Target, the RNA polymerase sigma factor SigS from Salimicrobium: MDINSFPEYYGLVAEVLNRLNIPSPHEDELQEAYFIYHKCVENYDPSLSKFSTYYYQELKYHFRSVLRKAKHREQLLKKIMVLYPSSHIDHYFLQPPLDEREAQIYHFSMEGYSTSDIASLLSISKSTVLRERKKLQRKFSTYVSTPSD

Starting design, a 92-residue minibinder: SALEELDEALDDFVSAMRDADGDEDEEAVLSAFAELLSKGVAVAKSGGVSGNAVRQRLLMRFKLRNPDESAQLTYVISEALKVLASAIDRLL

The binder starts out with helices 1, 2 and 4 against a mostly helical stretch of SigS. This stretch runs from basic R68, K69 and R73 into hydrophobic L76, L77, I80, M81, L83 and Y84. All structures and outcomes here are computed, not measured at the bench.

Each candidate edits the parent, meaning the best design so far. Edited positions always belong to the binder.

## Candidate 1

What does L59→R + Q72→E do? L59 has no stable partner, while Q72 hydrogen-bonds to target R73 and the A70 backbone.

Result: Predicted binding is about level, so the parent stays. E72 trades those hydrogen bonds for a salt bridge to target R73, perhaps an even exchange.

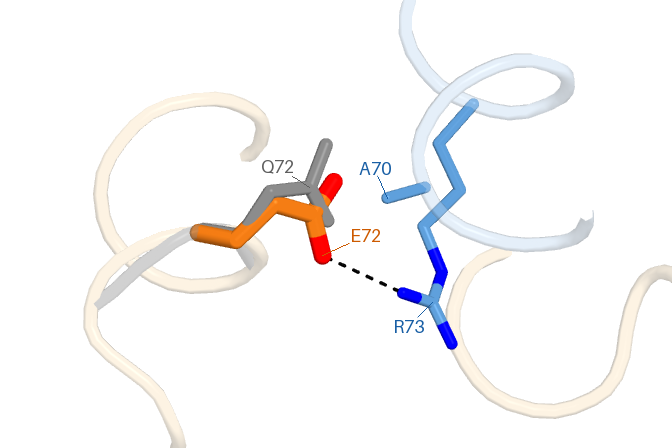
Q72→E beside target A70 and R73, with the old side chain gray, the new one orange and target residues blue. Throughout, dashed lines are the polar contacts of just the one model drawn; the text counts only contacts that most of the models share.

## Candidate 2

How about R55→Y + R61→N on helix 3? R55 grazes target E111, and R61 makes no lasting contact.

Result: Predicted binding is essentially unchanged. The binder shifts, but neither new side chain engages SigS.

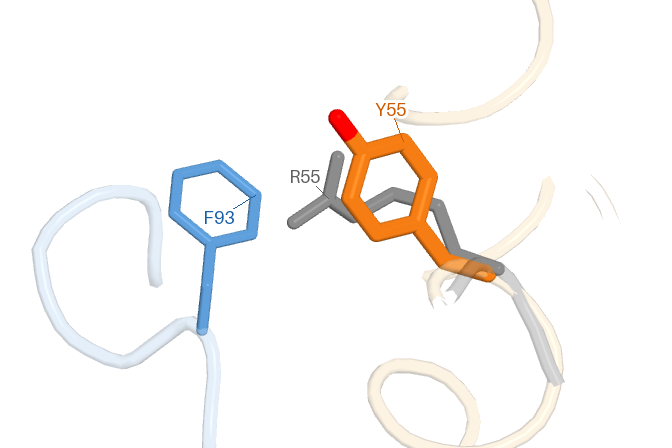
R55→Y with target F93.

## Candidate 3

Where does Q72→R + E79→S lead? Q72 bonds to target A70 and R73, and E79 rests on target L77.

Result: This is a poorer predicted binder. S79 still meets target L77, but R72 makes only glancing contacts, and binder L73 leaves target R73. Repulsion between the arginines may contribute.

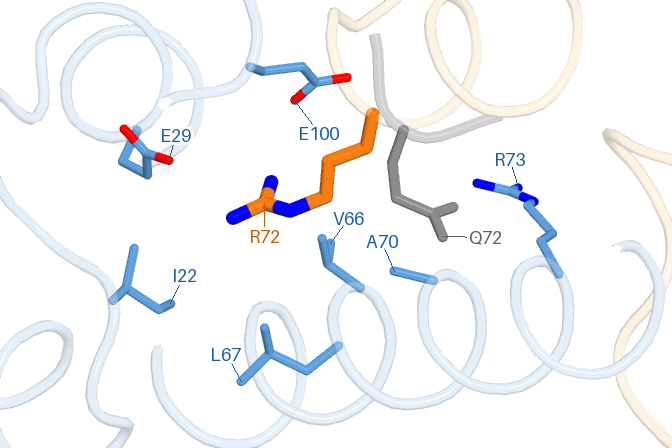
Q72→R among target L67, A70, R73 and E100.

## Candidate 4

What follows from D21→E + V29→I + Y75→F + V76→F? D21 pairs with target R68, V29 and V76 rest on target L76 and R73 respectively, and Y75 brushes target E74.

Result: Predicted binding falls sharply. E21 switches to target K69, F75 reaches target A103 and Q104, and F76 adds target L77. Binder Q72 loses its bond to target A70, so the added bulk may displace the binder.

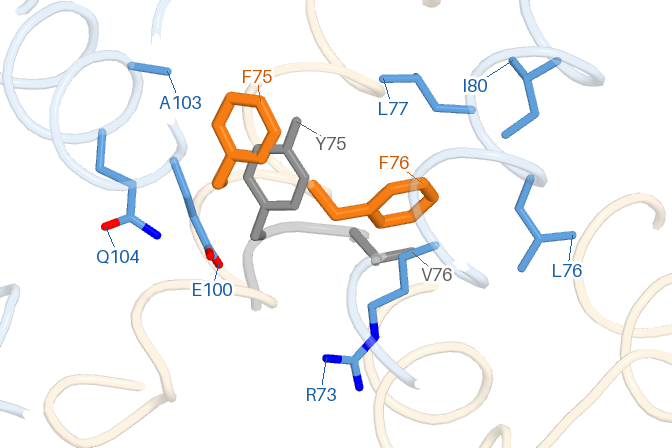
V76→F and Y75→F with target R73, L77, A103 and Q104.

## Candidate 5

How does Y75→R + V83→T fare? Y75 skims target E74, while V83 sits against target I80 and M81.

Result: Predicted binding holds steady. R75 forms a salt bridge with target E74, and T83 contacts target Y84 instead. Gains and losses may cancel.

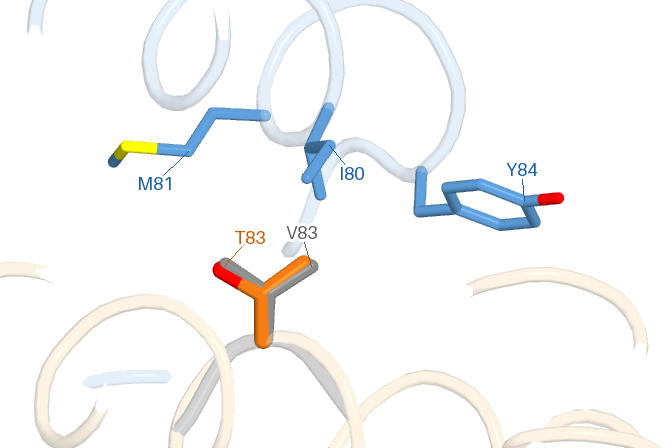
V83→T with target I80, M81 and Y84.

## Candidate 6

What about G22→L + E26→Q + V83→M + R90→Y? On the target, these residues respectively hydrogen-bond to H72, salt-bridge to K79, cover I80 and M81, and bond to the P85 backbone.

Result: The edits are predicted to diminish binding greatly. M83 adds target L77, but the polar links at the other edited positions vanish, a plausible cause.

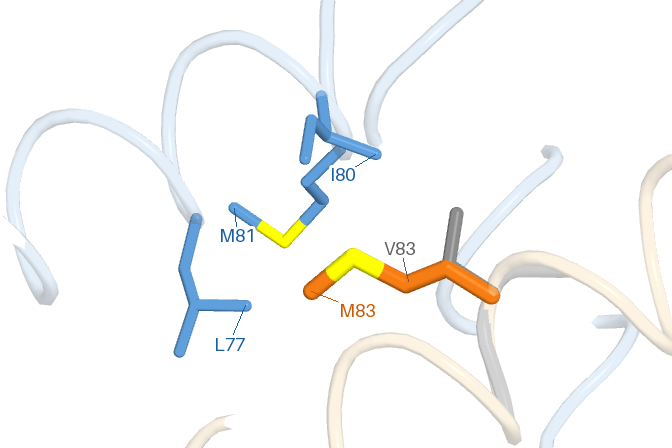
V83→M with target L77, I80 and M81.

## Candidate 7

What comes of Q72→E + S78→T? Q72 holds target A70 and R73, whereas S78 has no regular partner.

Result: Predicted binding is comparable to the parent's. E72 again pairs with target R73, probably offsetting its lost hydrogen bonds, and T78 stays unengaged.

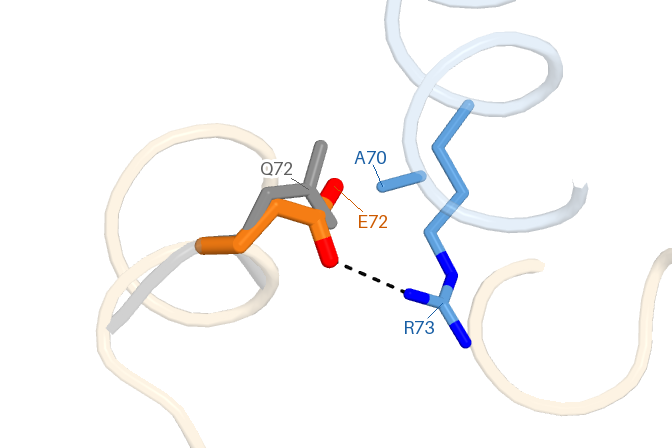
Q72→E next to target A70 and R73.

## Candidate 8

How does E26→L + R55→W + Q72→R + S78→N compare? On the target, E26 pairs with K79, R55 grazes E111, and Q72 bonds to A70 and R73. S78 is free.

Result: It is a much poorer predicted binder. W55 finds target F93 and R72 pairs with target E29, but L26 cannot form a salt bridge, and binder V83 slips off target I80. The new contacts apparently fail to replace the old.

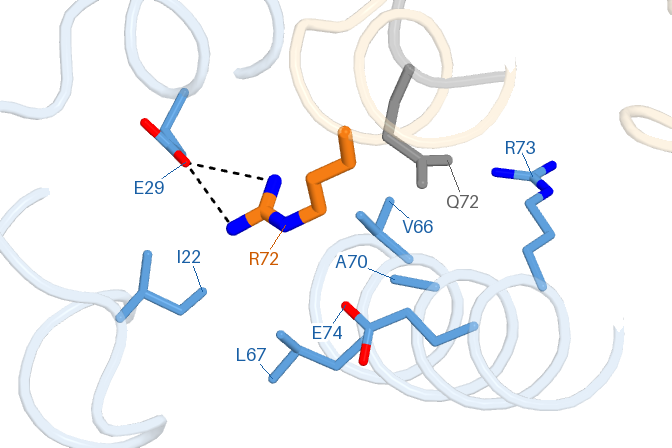
Q72→R with target E29, A70 and R73.

## Candidate 9

What happens with M17→A + Q72→W + V76→A + R90→N? M17, Q72 and V76 all contact target R73, and R90 bonds to target P85.

Result: Predicted binding drops steeply, and the binder cannot be placed reliably. Disrupting the side chains around target R73 is a possible reason.

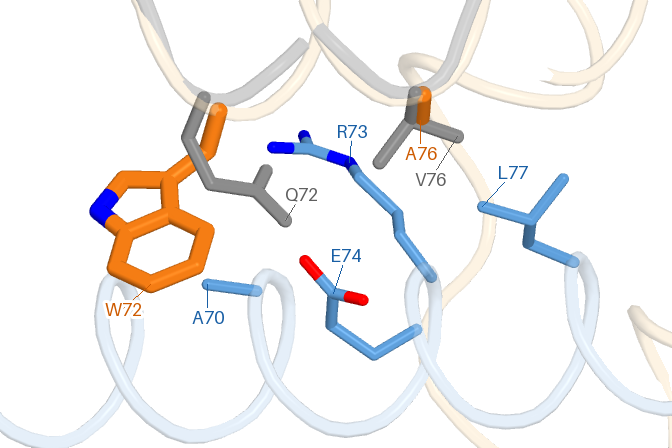
Q72→W and V76→A, laid onto the parent's pose, with target A70, R73, E74 and L77.

## Candidate 10

And L59→R + K63→Y + K82→R + V83→L? L59 and K63 lack stable partners, K82 lies on target F93, and V83 on target I80 and M81.

Result: The set is predicted to diminish binding. L83 keeps the same partners, but R82 only skims the target, and the hydrogen bond between binder S86 and target S86 disappears. Helix 4 may sit less comfortably.

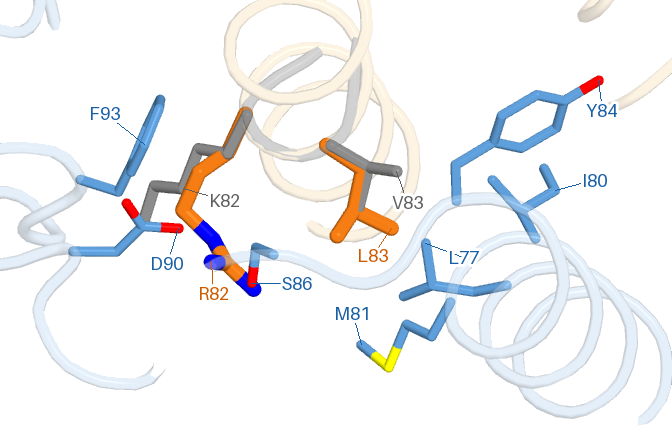
V83→L and K82→R with target I80, M81, S86 and F93.

## Candidate 11

What does R55→Y + R57→Y + M60→L + A80→S do? R55 and A80 lightly touch target E111 and L77 respectively, while R57 and M60 make no lasting contact.

Result: This is a better predicted binder and becomes the parent. In a shifted pose, Y57 lies against target F140, S141 and V144, and L60 against target Y106, L136 and F140. Binder L3, L59 and K63 also join the interface, while Y55 and S80 make little contact. Helix 3 covering a second hydrophobic patch likely explains the gain, though no edit is tested alone.

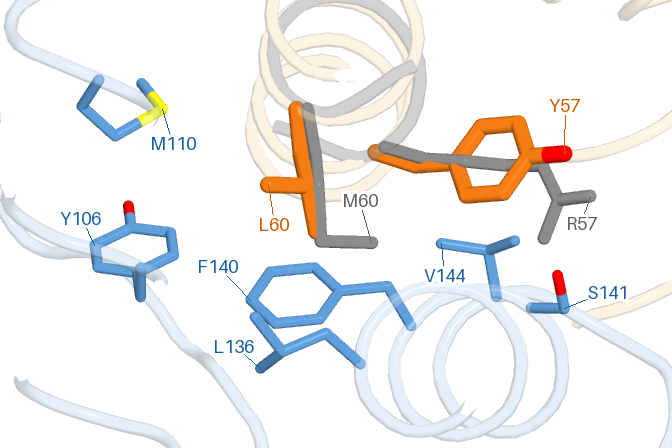
M60→L and R57→Y with target Y106, L136, F140 and V144.

## Candidate 12

How does the new parent take R18→Q + L30→V? The R18 backbone bonds to target R73, and L30 touches target L83.

Result: Predicted binding hardly moves, and the parent stays. Both contacts survive, and a backbone bond plausibly depends little on the side chain.

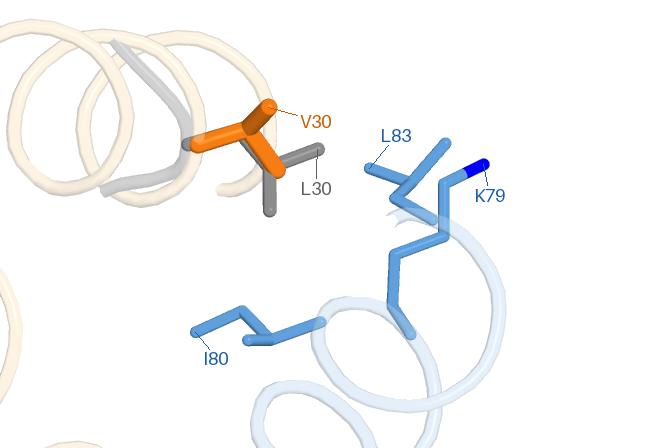
L30→V with target K79, I80 and L83.

## Candidate 13

What about D21→G + R61→K? D21 pairs with target R68 and leans on target K69, while R61 brushes target Q137.

Result: No clear change in binding is predicted. The salt bridge goes, but K61 hydrogen-bonds to target Q137 and binder V49 reaches target V144, which may compensate.

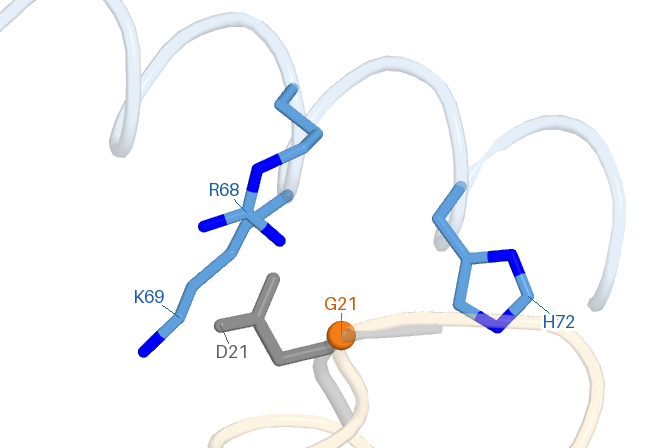
D21→G with target R68, K69 and H72.

## Candidate 14

Where does F33→D + L64→W + Q72→E + V83→D lead? On the target, F33 covers I80 and Y84, L64 meets R133 and Q137, Q72 holds A70 and R73, and V83 covers I80 and M81.

Result: This is a far poorer predicted binder, with no dependable placement. Burying aspartates against a hydrophobic surface is costly and is the likeliest cause, although W64 may contribute.

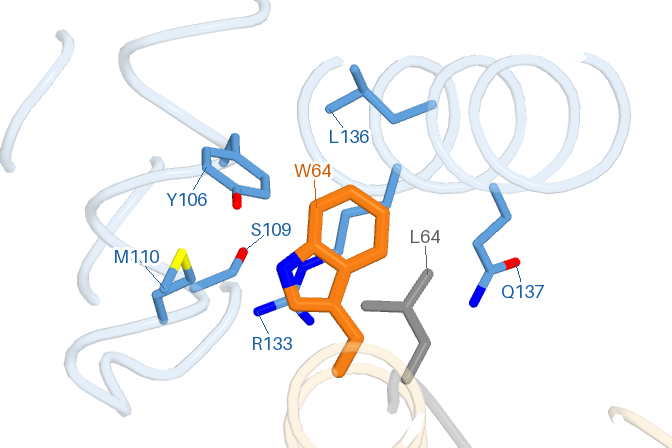
L64→W with target M110, R133, L136 and Q137.

## Candidate 15

What comes of Q56→S + R61→N? Q56 rests on target F93, and R61 grazes target Q137.

Result: The pair is predicted to boost binding and is carried forward. S56 hydrogen-bonds to the backbone of target L94, while N61 still only brushes target Q137. Binder N52 and V49 settle onto target L94 and V144 respectively, suggesting that smaller side chains let helix 3 fit more closely.

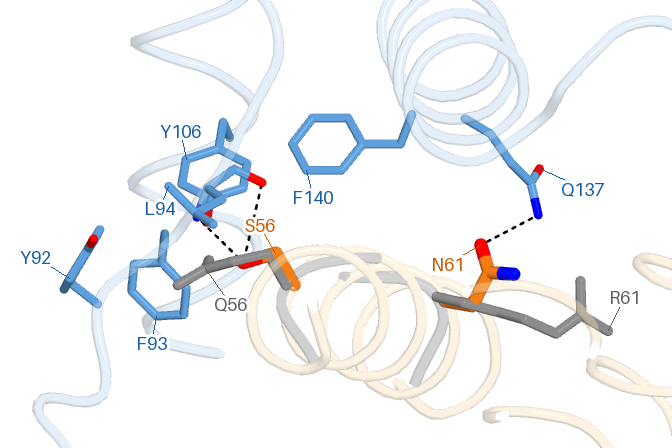
Q56→S and R61→N with target F93, L94 and Q137.

## Candidate 16

How does A2→L + Q72→E fare? A2 has no stable partner, and Q72 still bonds to target A70 and R73.

Result: Predicted binding is much the same, so neither edit is kept. L2 stays unengaged, and the salt bridge from E72 to target R73 again looks like a fair swap.

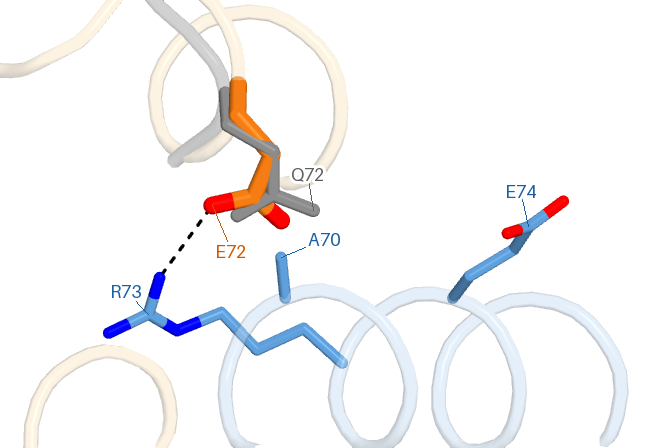
Q72→E with target A70, R73 and E74.

## Candidate 17

What follows from A34→E + S50→K + L59→F + L60→Y? A34 and S50 skim target Y84 and L94 respectively. L59 covers target F93 and M110, and L60 covers target Y106, L136 and F140.

Result: The edits are predicted to diminish binding. E34 hydrogen-bonds to target Y84 and Y60 adds target Q137, but F59 loses target F93 and K50 finds no partner. The aromatic rings may fit less well than leucines.

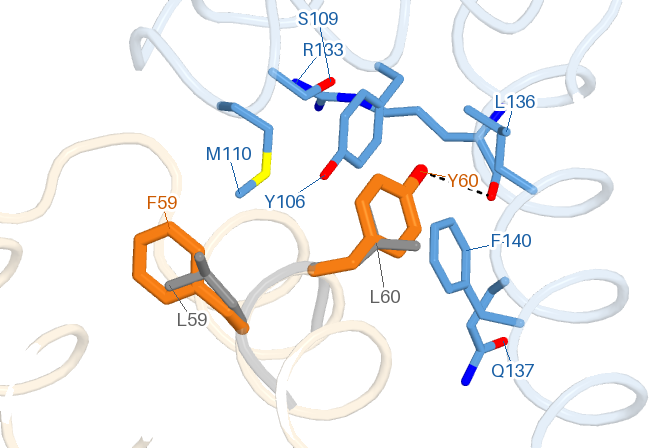
L60→Y and L59→F with target Y106, M110, L136, Q137 and F140.

## The best design

Candidate 15 is the best predicted binder, carrying R55→Y + Q56→S + R57→Y + M60→L + R61→N + A80→S.

Its sequence: SALEELDEALDDFVSAMRDADGDEDEEAVLSAFAELLSKGVAVAKSGGVSGNAVYSYLLLNFKLRNPDESAQLTYVISESLKVLASAIDRLL

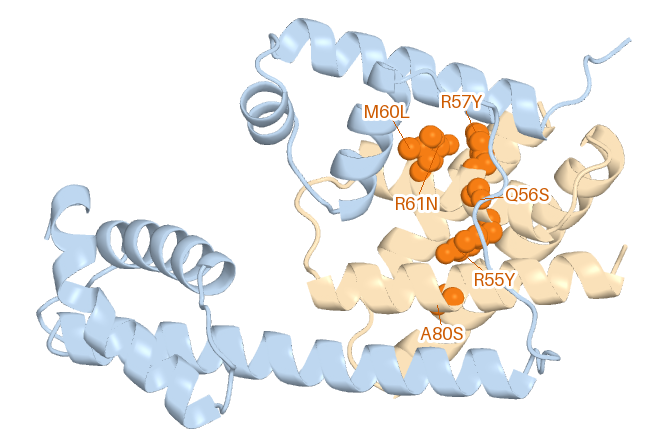
The whole final complex, with the target pale blue, the binder pale orange and side chains that differ from the start as orange spheres.

## What SigS wants from a binder

The predictions favor covering two hydrophobic surfaces. Binder F13, M17, V29, L30, F33, L37 and V83 supply nonpolar side chains along target L76 to Y84. On helix 3, aromatic Y57 and leucines 59 and 60 cover the patch around target Y106, M110, L136, F140 and V144, while small, polar S56 bonds to the target backbone.

Around these surfaces, they favor glutamine or glutamate at binder position 72, with M17 and V76 also against target R73. Binder E26 and R90 look worth keeping for their polar links, whereas D21 can go, at least alongside R61→K.

They argue against arginine at binder position 72, aspartate at 33 and 83, larger side chains at 59, 60, 76 and 83, and alanine at 17 and 76. Each warning comes from combined edits, so the blame on any single position remains an inference.